Target, the transcriptional repressor NrdR: MECPKCHHQNSKVNDSRPADGGAAIRRRRECLNCKHRFSTYERIEQIPLLVIKRDGTREEFSQEKLLRGIVRSAEKRPITMEQMQALAQQVENKIREITDQEIESEQIGEFVIPLLMELDEVAYIRFASVYRQFHSRESFLKELQALQDRLSEKNDKK

Starting minibinder: RENWFLAFAFGDDDDFEERLAAFLRARRIAEAGDSEEARRIRRRLDREHEEFLEETEREYEDQF

Backbone model:
């Protein structure tokens, strides 16, 4: 591995540990020439996925972008960042199981919705309202009625 | 004059159940007949839905 300071090609590994929940290996290295210390991450190579937007254009899939949308929907909800990050990872895993090239943006939201509903019903509704743009007002109203019924049941069981 | 659709997407969490109940009550009135109140509520729902579509499209470029 080339040293970033002196460009010597050889280094030794002083330490290796799992990183990113086991998806990577972090290696602490020391240059054999100048003793500069640096870290590297080893990951399995990922092929870029393309998202087909509603206007027909294509954009590279970004788990970070998906996570930002989830975080916004979960604002002030009792959901941890760890839970939201795991959800975004699960969605990416599901996408890669069905394709290695491209997916429609609408399909991504359909993977998020059931997972988010299990975490928090309010966050789920907020996400669904934006992602589907209330495409069917009747379908959205049925979901709202179902939510009200579930919230009333929880209060009654106290 | 809070937009009912925007309230679910972006509103304060403190009043969520009250806003949900009020919205569903208004919906029932809008569907129950052809009174002046029902017609006014239907027009409001249609207008606010259009505003919601415009606000969400303008505020959120397709980020997903």
């Amino acid at each position: 591995m080339e040293c970033p300071k002196c460009h010597h090609q050889n280094s030794k590994v002083n330490d290796s540990r799992p990183a990113d929940g086991g998806a990577a290996i972090r290696r602490r290295r020391e240059c054999l020439n100048c003793k500069h210390r640096f870290s590297t991450y080893e990951r399995i190579e990922q092929i870029p996925l393309l998202v087909i937007k509603r206007d027909g254009t294509r954009e590279e899939f970004s788990q970070e972008k998906l996570l930002r949308g989830i975080v916004r929907s979960a604002e002030k909800r009792p959901i941890t960042m760890e839970q939201m990050q795991a959800l975004a990872q699960q969605v990416e895993n599901k996408i890669r199981e069905i394709t290695d090239q491209e997916i429609e943006s609408e399909q991504i939201g359909e993977f998020v919705i059931p997972l988010l509903m299990e975490l928090d019903e309010v966050a789920y509704i907020r996400f669904a309202s934006v992602y589907r743009q209330f495409h069917s007002r009747e379908s959205f109203l049925k979901e709202l009625q179902a939510l009200q019924d579930r919230l009333s049941e929880k209060n009654d069981k106290k | 004059r809070e937009n009912w659709f925007l309230a679910f997407a972006f509103g304060d969490d403190d009043d969520f159940e009250e806003r949900l109940a009020a919205f569903l009550r208004a919906r029932r009135i809008a569907e129950a007949g052809d009174s002046e109140e029902a017609r006014r509520i239907r027009r409001r729902l249609d207008r606010e839905h259009e505003e919601f579509l415009e606000e969400t499209e303008r505020e959120y470029e397709d980020q997903f």

The site centred on target residues Val122 to Leu151, spanning two helices and the loop between them, with a basic flank that included Arg72, Lys76 and Arg77. The binder met it with three helices. All structures and binding effects here are model predictions, and experiments might show otherwise.

Step 1, Phe8Ile + Phe52Tyr, was superior to the start by the score and became the running best. In binder helix 1, Ile8 kept the contact with target Leu144 and added Ile125 and Phe140. In helix 3, Tyr52 retained its packing, reached target Phe140 and hydrogen-bonded to the backbone of Ser129 and Phe134. Its hydroxyl plausibly suited that exposed backbone, though neither edit was tested alone.

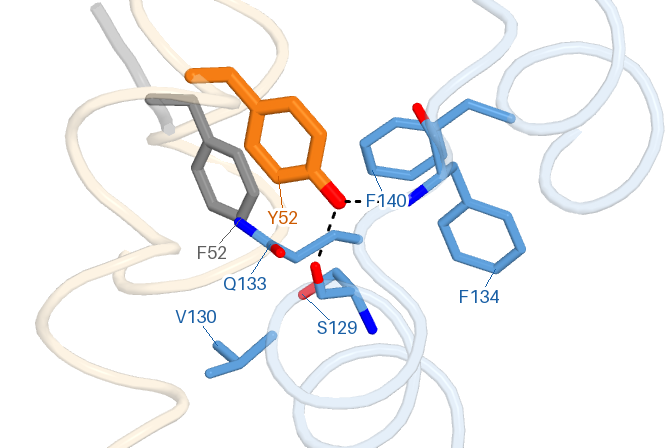
Phe52Tyr, with the old side chain gray, the new one orange, and target Ser129, Val130, Gln133, Phe134 and Phe140 blue. The close-ups each come from a single predicted structure, whose polar contacts are dashed; the text follows the consensus of the predictions, so the two can differ.

Step 2, Phe5Val + Asp13Tyr + Tyr52Ile, scored as far inferior to the running best. No reliable complex was predicted. The edits removed a ring lying against target Arg137 and Phe140, a salt bridge to target Arg77 and the backbone-binding hydroxyl, and their costs could not be separated.

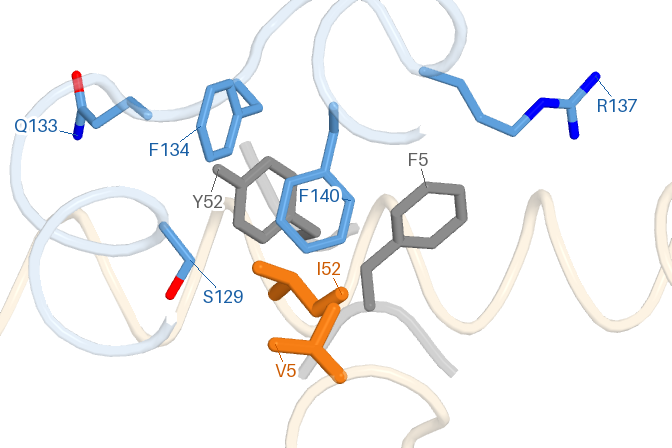
Tyr52Ile and Phe5Val with target Ser129, Gln133, Phe134, Arg137 and Phe140.

In step 3, Tyr60Leu left the score about level and was not kept. Leucine preserved the packing of helix 3 against target Arg54 and Tyr131 and added Gln133, but lost the hydrogen bond to Ser105. That bond appeared dispensable.

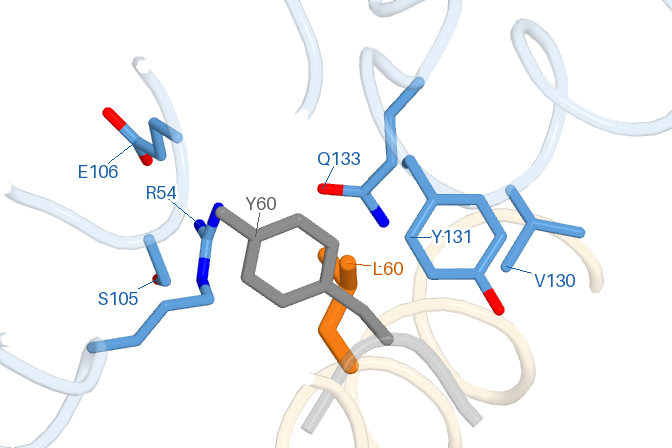
Tyr60Leu among target Arg54, Ser105, Tyr131 and Gln133.

Step 4 tried Phe5Tyr, which was on a par with the running best and was set aside. Either ring rested against target Arg137 and Phe140, suggesting room for a hydroxyl but little use for one.

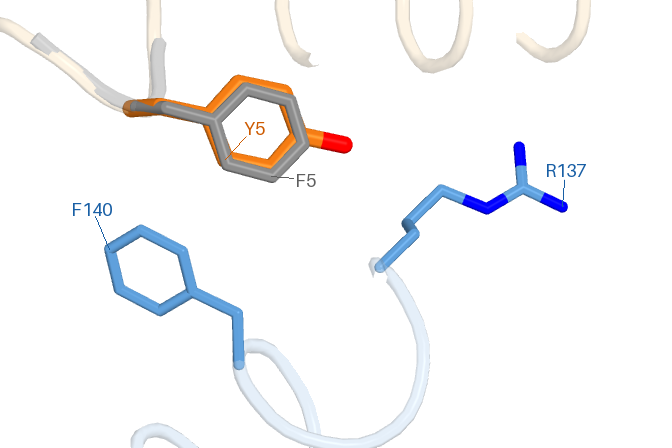
Phe5Tyr beside target Arg137 and Phe140.

His49Gln, in step 5, was inferior by the score. The helix 3 histidine had lain along target His135, Ser136 and Arg137, hydrogen-bonding to the backbone of Phe134 and Arg137. Glutamine bonded to the target's His135 backbone instead and packed only against Arg137. The rigid imidazole probably fitted this loop better than a flexible amide.

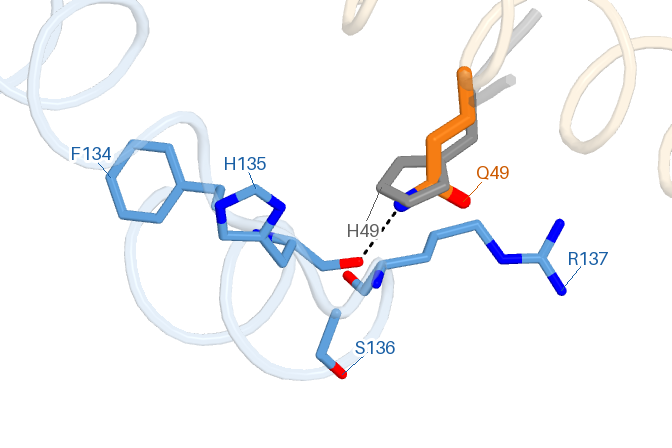
His49Gln with target Phe134, His135, Ser136 and Arg137.

Step 6 combined Leu24Asp + Glu59Ile + Tyr60Asn and came out inferior. Asp24 in binder helix 2 lost leucine's contacts with target Leu144 and Gln145, while Ile59 gave up the salt bridge to target Arg72. Asn60 exchanged packing against target Tyr131 for a bond to its backbone. A charge beside a nonpolar patch was one plausible cost among several.

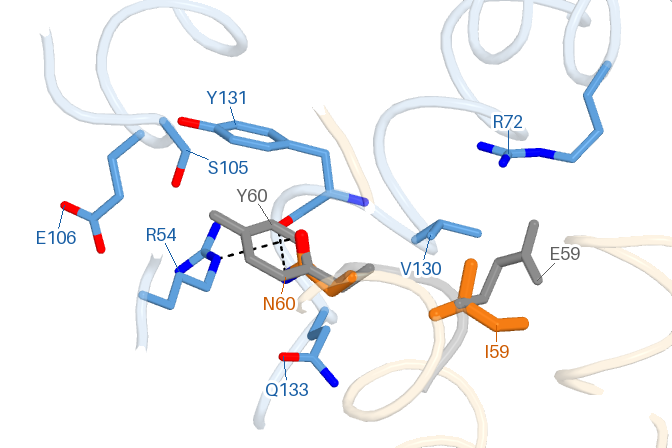
Tyr60Asn and Glu59Ile with target Arg54, Arg72, Val130 and Tyr131.

Step 7, Asp14Glu + Leu45Pro, was far inferior by the score and gave no dependable binding pose. Binder Asp14 had only grazed target Lys76, while Leu45 had rested on target Arg137. Proline lacks the backbone NH that a helix needs, so disruption of helix 3 seemed the likelier cause, although it was not isolated.

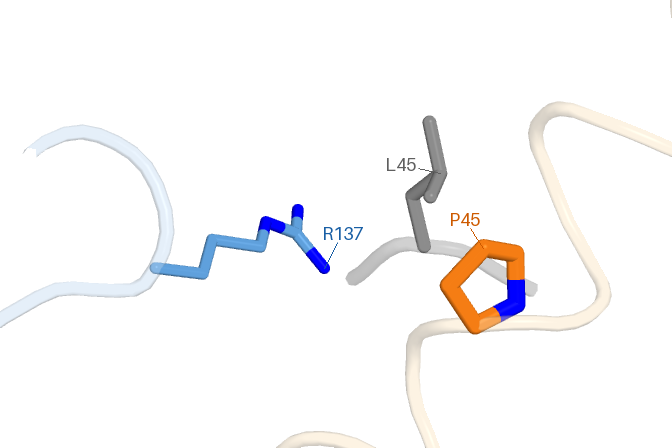
Leu45Pro beside target Arg137.

With Leu20Pro in step 8, the design scored as inferior. The helix 2 leucine had spanned target Leu144, Leu147 and Gln148, whereas proline reached only Leu144. Binder Asp13 also lost its salt bridge to target Arg77, so the disturbance may have spread to the preceding loop.

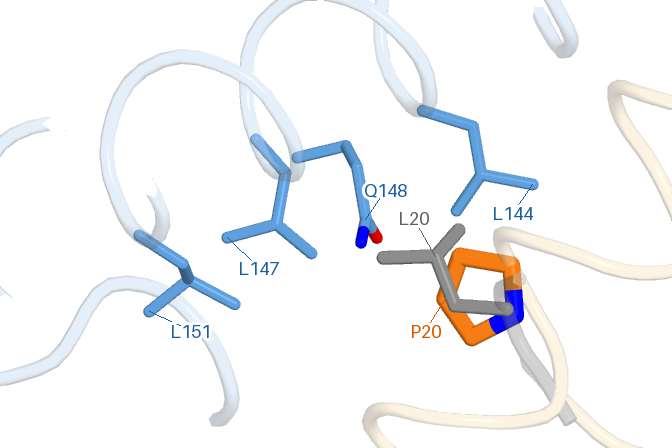
Leu20Pro facing target Leu144, Leu147, Gln148 and Leu151.

Step 9, Asp12Pro, made no appreciable difference to the score and was not carried forward. This binder loop position traded a salt bridge with target Lys76 for a backbone hydrogen bond to target Arg126. The loop apparently accommodated proline, and the two effects may have cancelled.

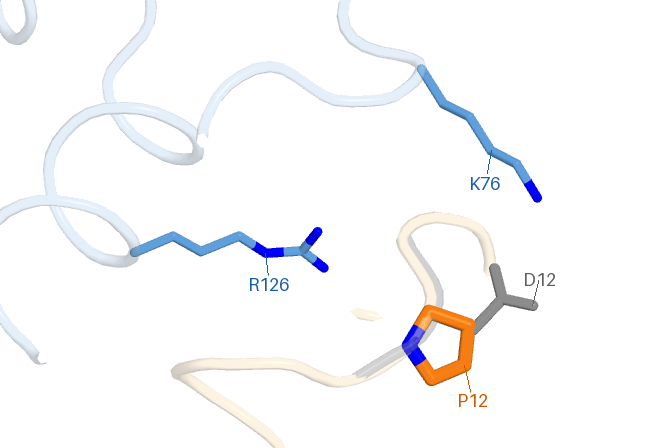
Asp12Pro with target Lys76 and Arg126.

Step 10 paired Phe23Glu + Leu24His and proved far inferior, with no trustworthy placement of the binder. The original helix 2 residues had together covered target Leu141, Leu144, Gln145 and Gln148. Charged or polar replacements were presumably poor partners for those leucines.

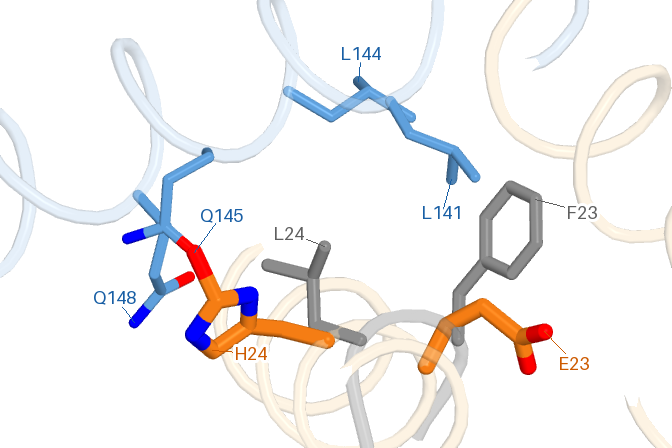
Leu24His and Phe23Glu with target Leu141, Leu144, Gln145 and Gln148.

In step 11, Phe5Ile was far inferior by the score. Isoleucine still touched target Phe140 but no longer Arg137, and binder Ile8 lost its own contact with Phe140. Since tyrosine had been tolerated, the position seemed to need a flat aromatic ring, which can lie against arginine, more than hydrophobicity alone.

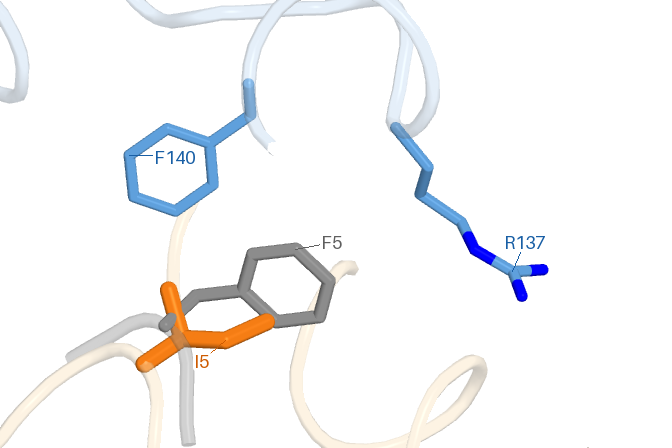
Phe5Ile beside target Arg137 and Phe140.

Step 12, Arg27Gln + Thr56Ala + Glu59Leu, roughly tied with the running best, which stayed in place. The binder gave up salt bridges to target Glu138 and Arg72 and a hydrogen bond to Gln133. In possible compensation, Gln27 bonded to target Arg137, Leu59 met target Val130, and binder Asp62 took over the pairing with Arg72.

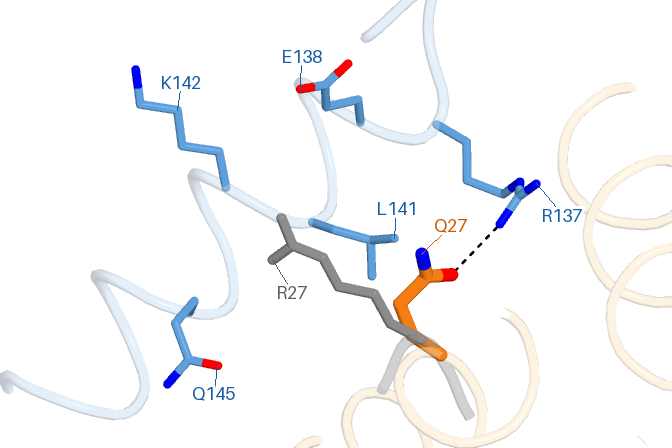
Arg27Gln among target Arg137, Glu138, Leu141, Lys142 and Gln145.

Step 13, Asp13Phe, was superior by the score and became the running best. The binder loop lost its salt bridge to target Arg77, and phenylalanine found no consistent partner. Elsewhere, binder Arg19 no longer sat near the like-charged target Arg126, and binder Gln63 gained a backbone hydrogen bond to target Lys53. Those shifts may have helped, but the new side chain's contacts did not explain the gain.

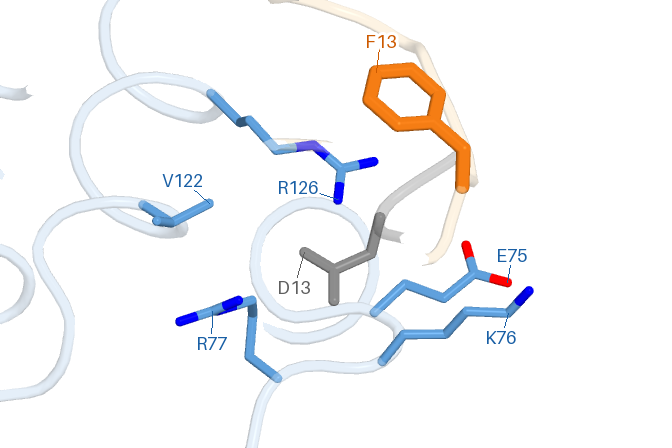
Asp13Phe with target Glu75, Lys76, Arg77, Val122 and Arg126.

Phe5Val + Leu20Ser + Ala21Ser, in step 14, scored as far inferior and yielded no credible bound structure. Binder Ala21 had merely brushed target Gln148, but Phe5 and Leu20 had packed along the target helix from Arg137 to Gln148. Shrinking both probably removed too much nonpolar surface, in line with the single edits there.

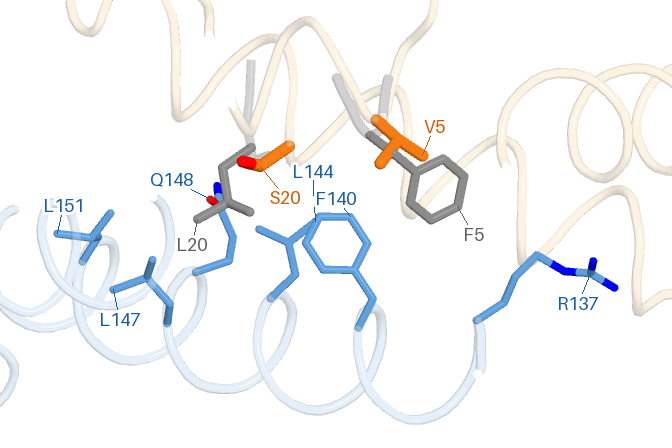
Leu20Ser and Phe5Val with target Arg137, Phe140, Leu144, Leu147 and Gln148.

Step 15, Phe23Leu + Thr56Ala + Asp62Glu, came out superior, and all three edits entered the running best. Binder Leu23 kept target Leu141 but released Leu144, Ala56 stayed against target Gln133 without threonine's hydrogen bond, and Glu62 only skimmed target Lys65 and Arg72. Meanwhile binder Phe5 reached target Leu141, Tyr52 packed against target Phe134, and Glu57 bonded to target Gln133. The smaller side chains may have let neighbours settle closer, but no single edit could be credited.

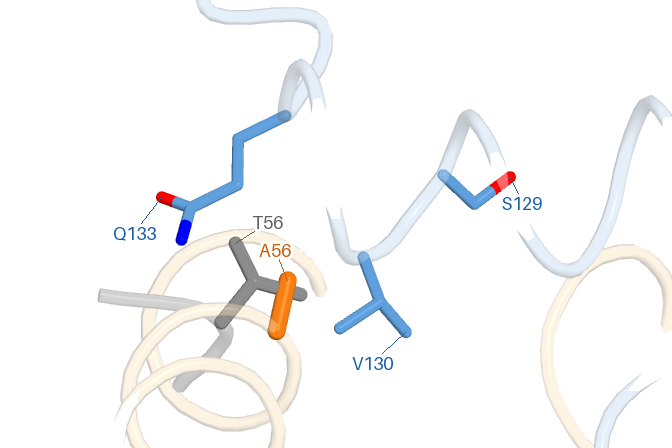
Thr56Ala beside target Ser129, Val130 and Gln133.

In step 16, Phe5Gln was far inferior to the running best. Glutamine retained target Phe140 but lost Arg137 and Leu141, and binder Arg42 lost its backbone hydrogen bond to target Arg137. This again pointed to a need for the ring.

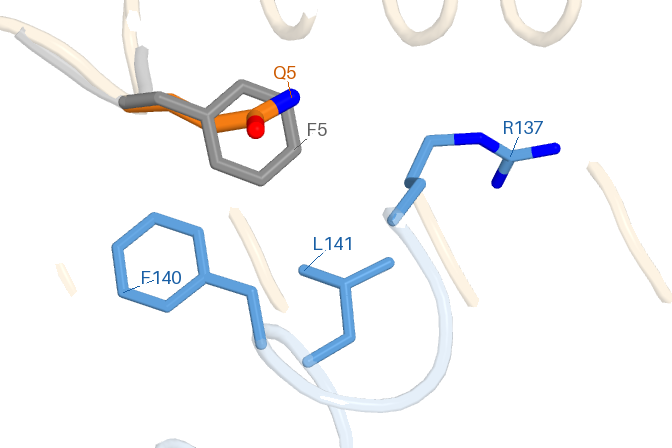
Phe5Gln with target Arg137, Phe140 and Leu141.

Step 17, Ile8Ala + Arg27Gln, was far inferior by the score. Ala8 still touched target Leu144 but lost the backbone bond to Arg126, and binder Leu20 and Leu24 each shed a contact with a target leucine. Gln27 kept target Leu141 and bonded to Arg137. Because Arg27Gln had been tolerated in step 12, lost bulk at position 8 was the likelier cause, though the accompanying edits differed.

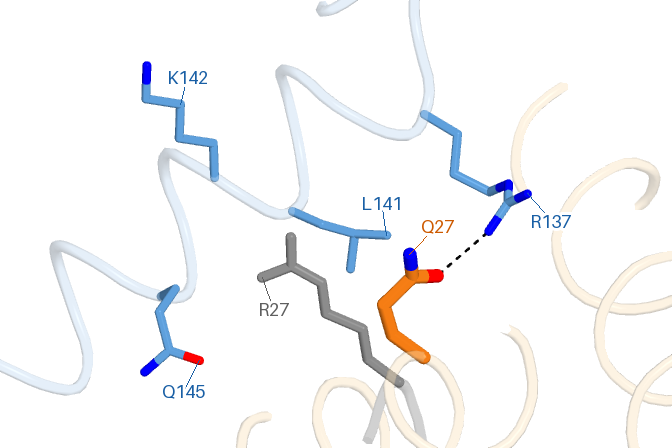
Arg27Gln with target Arg137, Leu141, Lys142 and Gln145.

Leu20Tyr, in step 18, scored as far inferior. Tyrosine kept target Leu144, Leu147 and Gln148 and added Leu151, yet binder Phe5 lost target Leu141 and binder Phe16 lost target Leu147. The larger ring may have gained its own contact by displacing other parts of the interface.

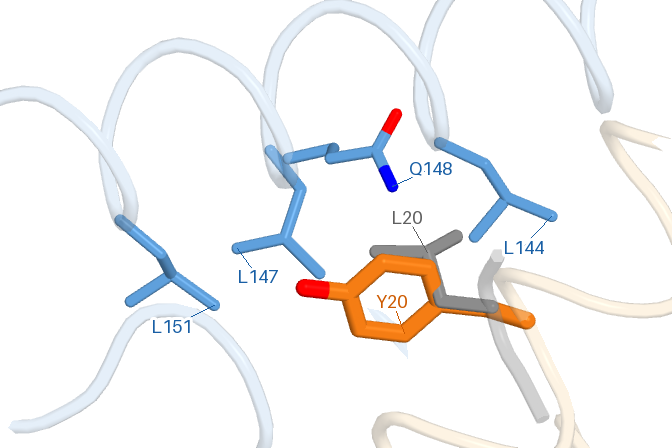
Leu20Tyr facing target Leu144, Leu147, Gln148 and Leu151.

The overall best was the step 15 design, carrying Phe8Ile + Asp13Phe + Phe23Leu + Phe52Tyr + Thr56Ala + Asp62Glu. It was far superior to the start by the score, and its interface was predicted with confidence.

Final sequence: RENWFLAIAFGDFDDFEERLAALLRARRIAEAGDSEEARRIRRRLDREHEEYLEEAEREYEEQF

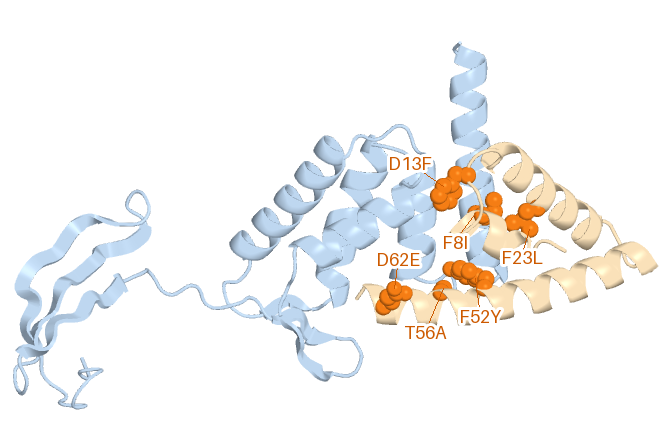
The whole final complex, with the target pale blue, the binder pale orange and side chains that differ from the start as orange spheres.

Against NrdR, the predictions favored close nonpolar packing along target Phe140, Leu141, Leu144 and Leu147. On the binder, that meant an aromatic ring at position 5 and leucine at 20, supported by Phe16 and, on evidence from combined edits, isoleucine at 8 and leucines at 23 and 24. The target backbone from Ser129 to Arg137 was best served by rings able to hydrogen-bond, binder His49 and Tyr52. Binder positions 12 and 60 were more forgiving, and position 13 did better with phenylalanine than with a salt-bridging aspartate. For predicted binding, the things to avoid were a nonaromatic residue at 5, a bulky ring at 20, proline within the contacting helices and, less certainly, a small residue at 8 or polar residues at 23 and 24.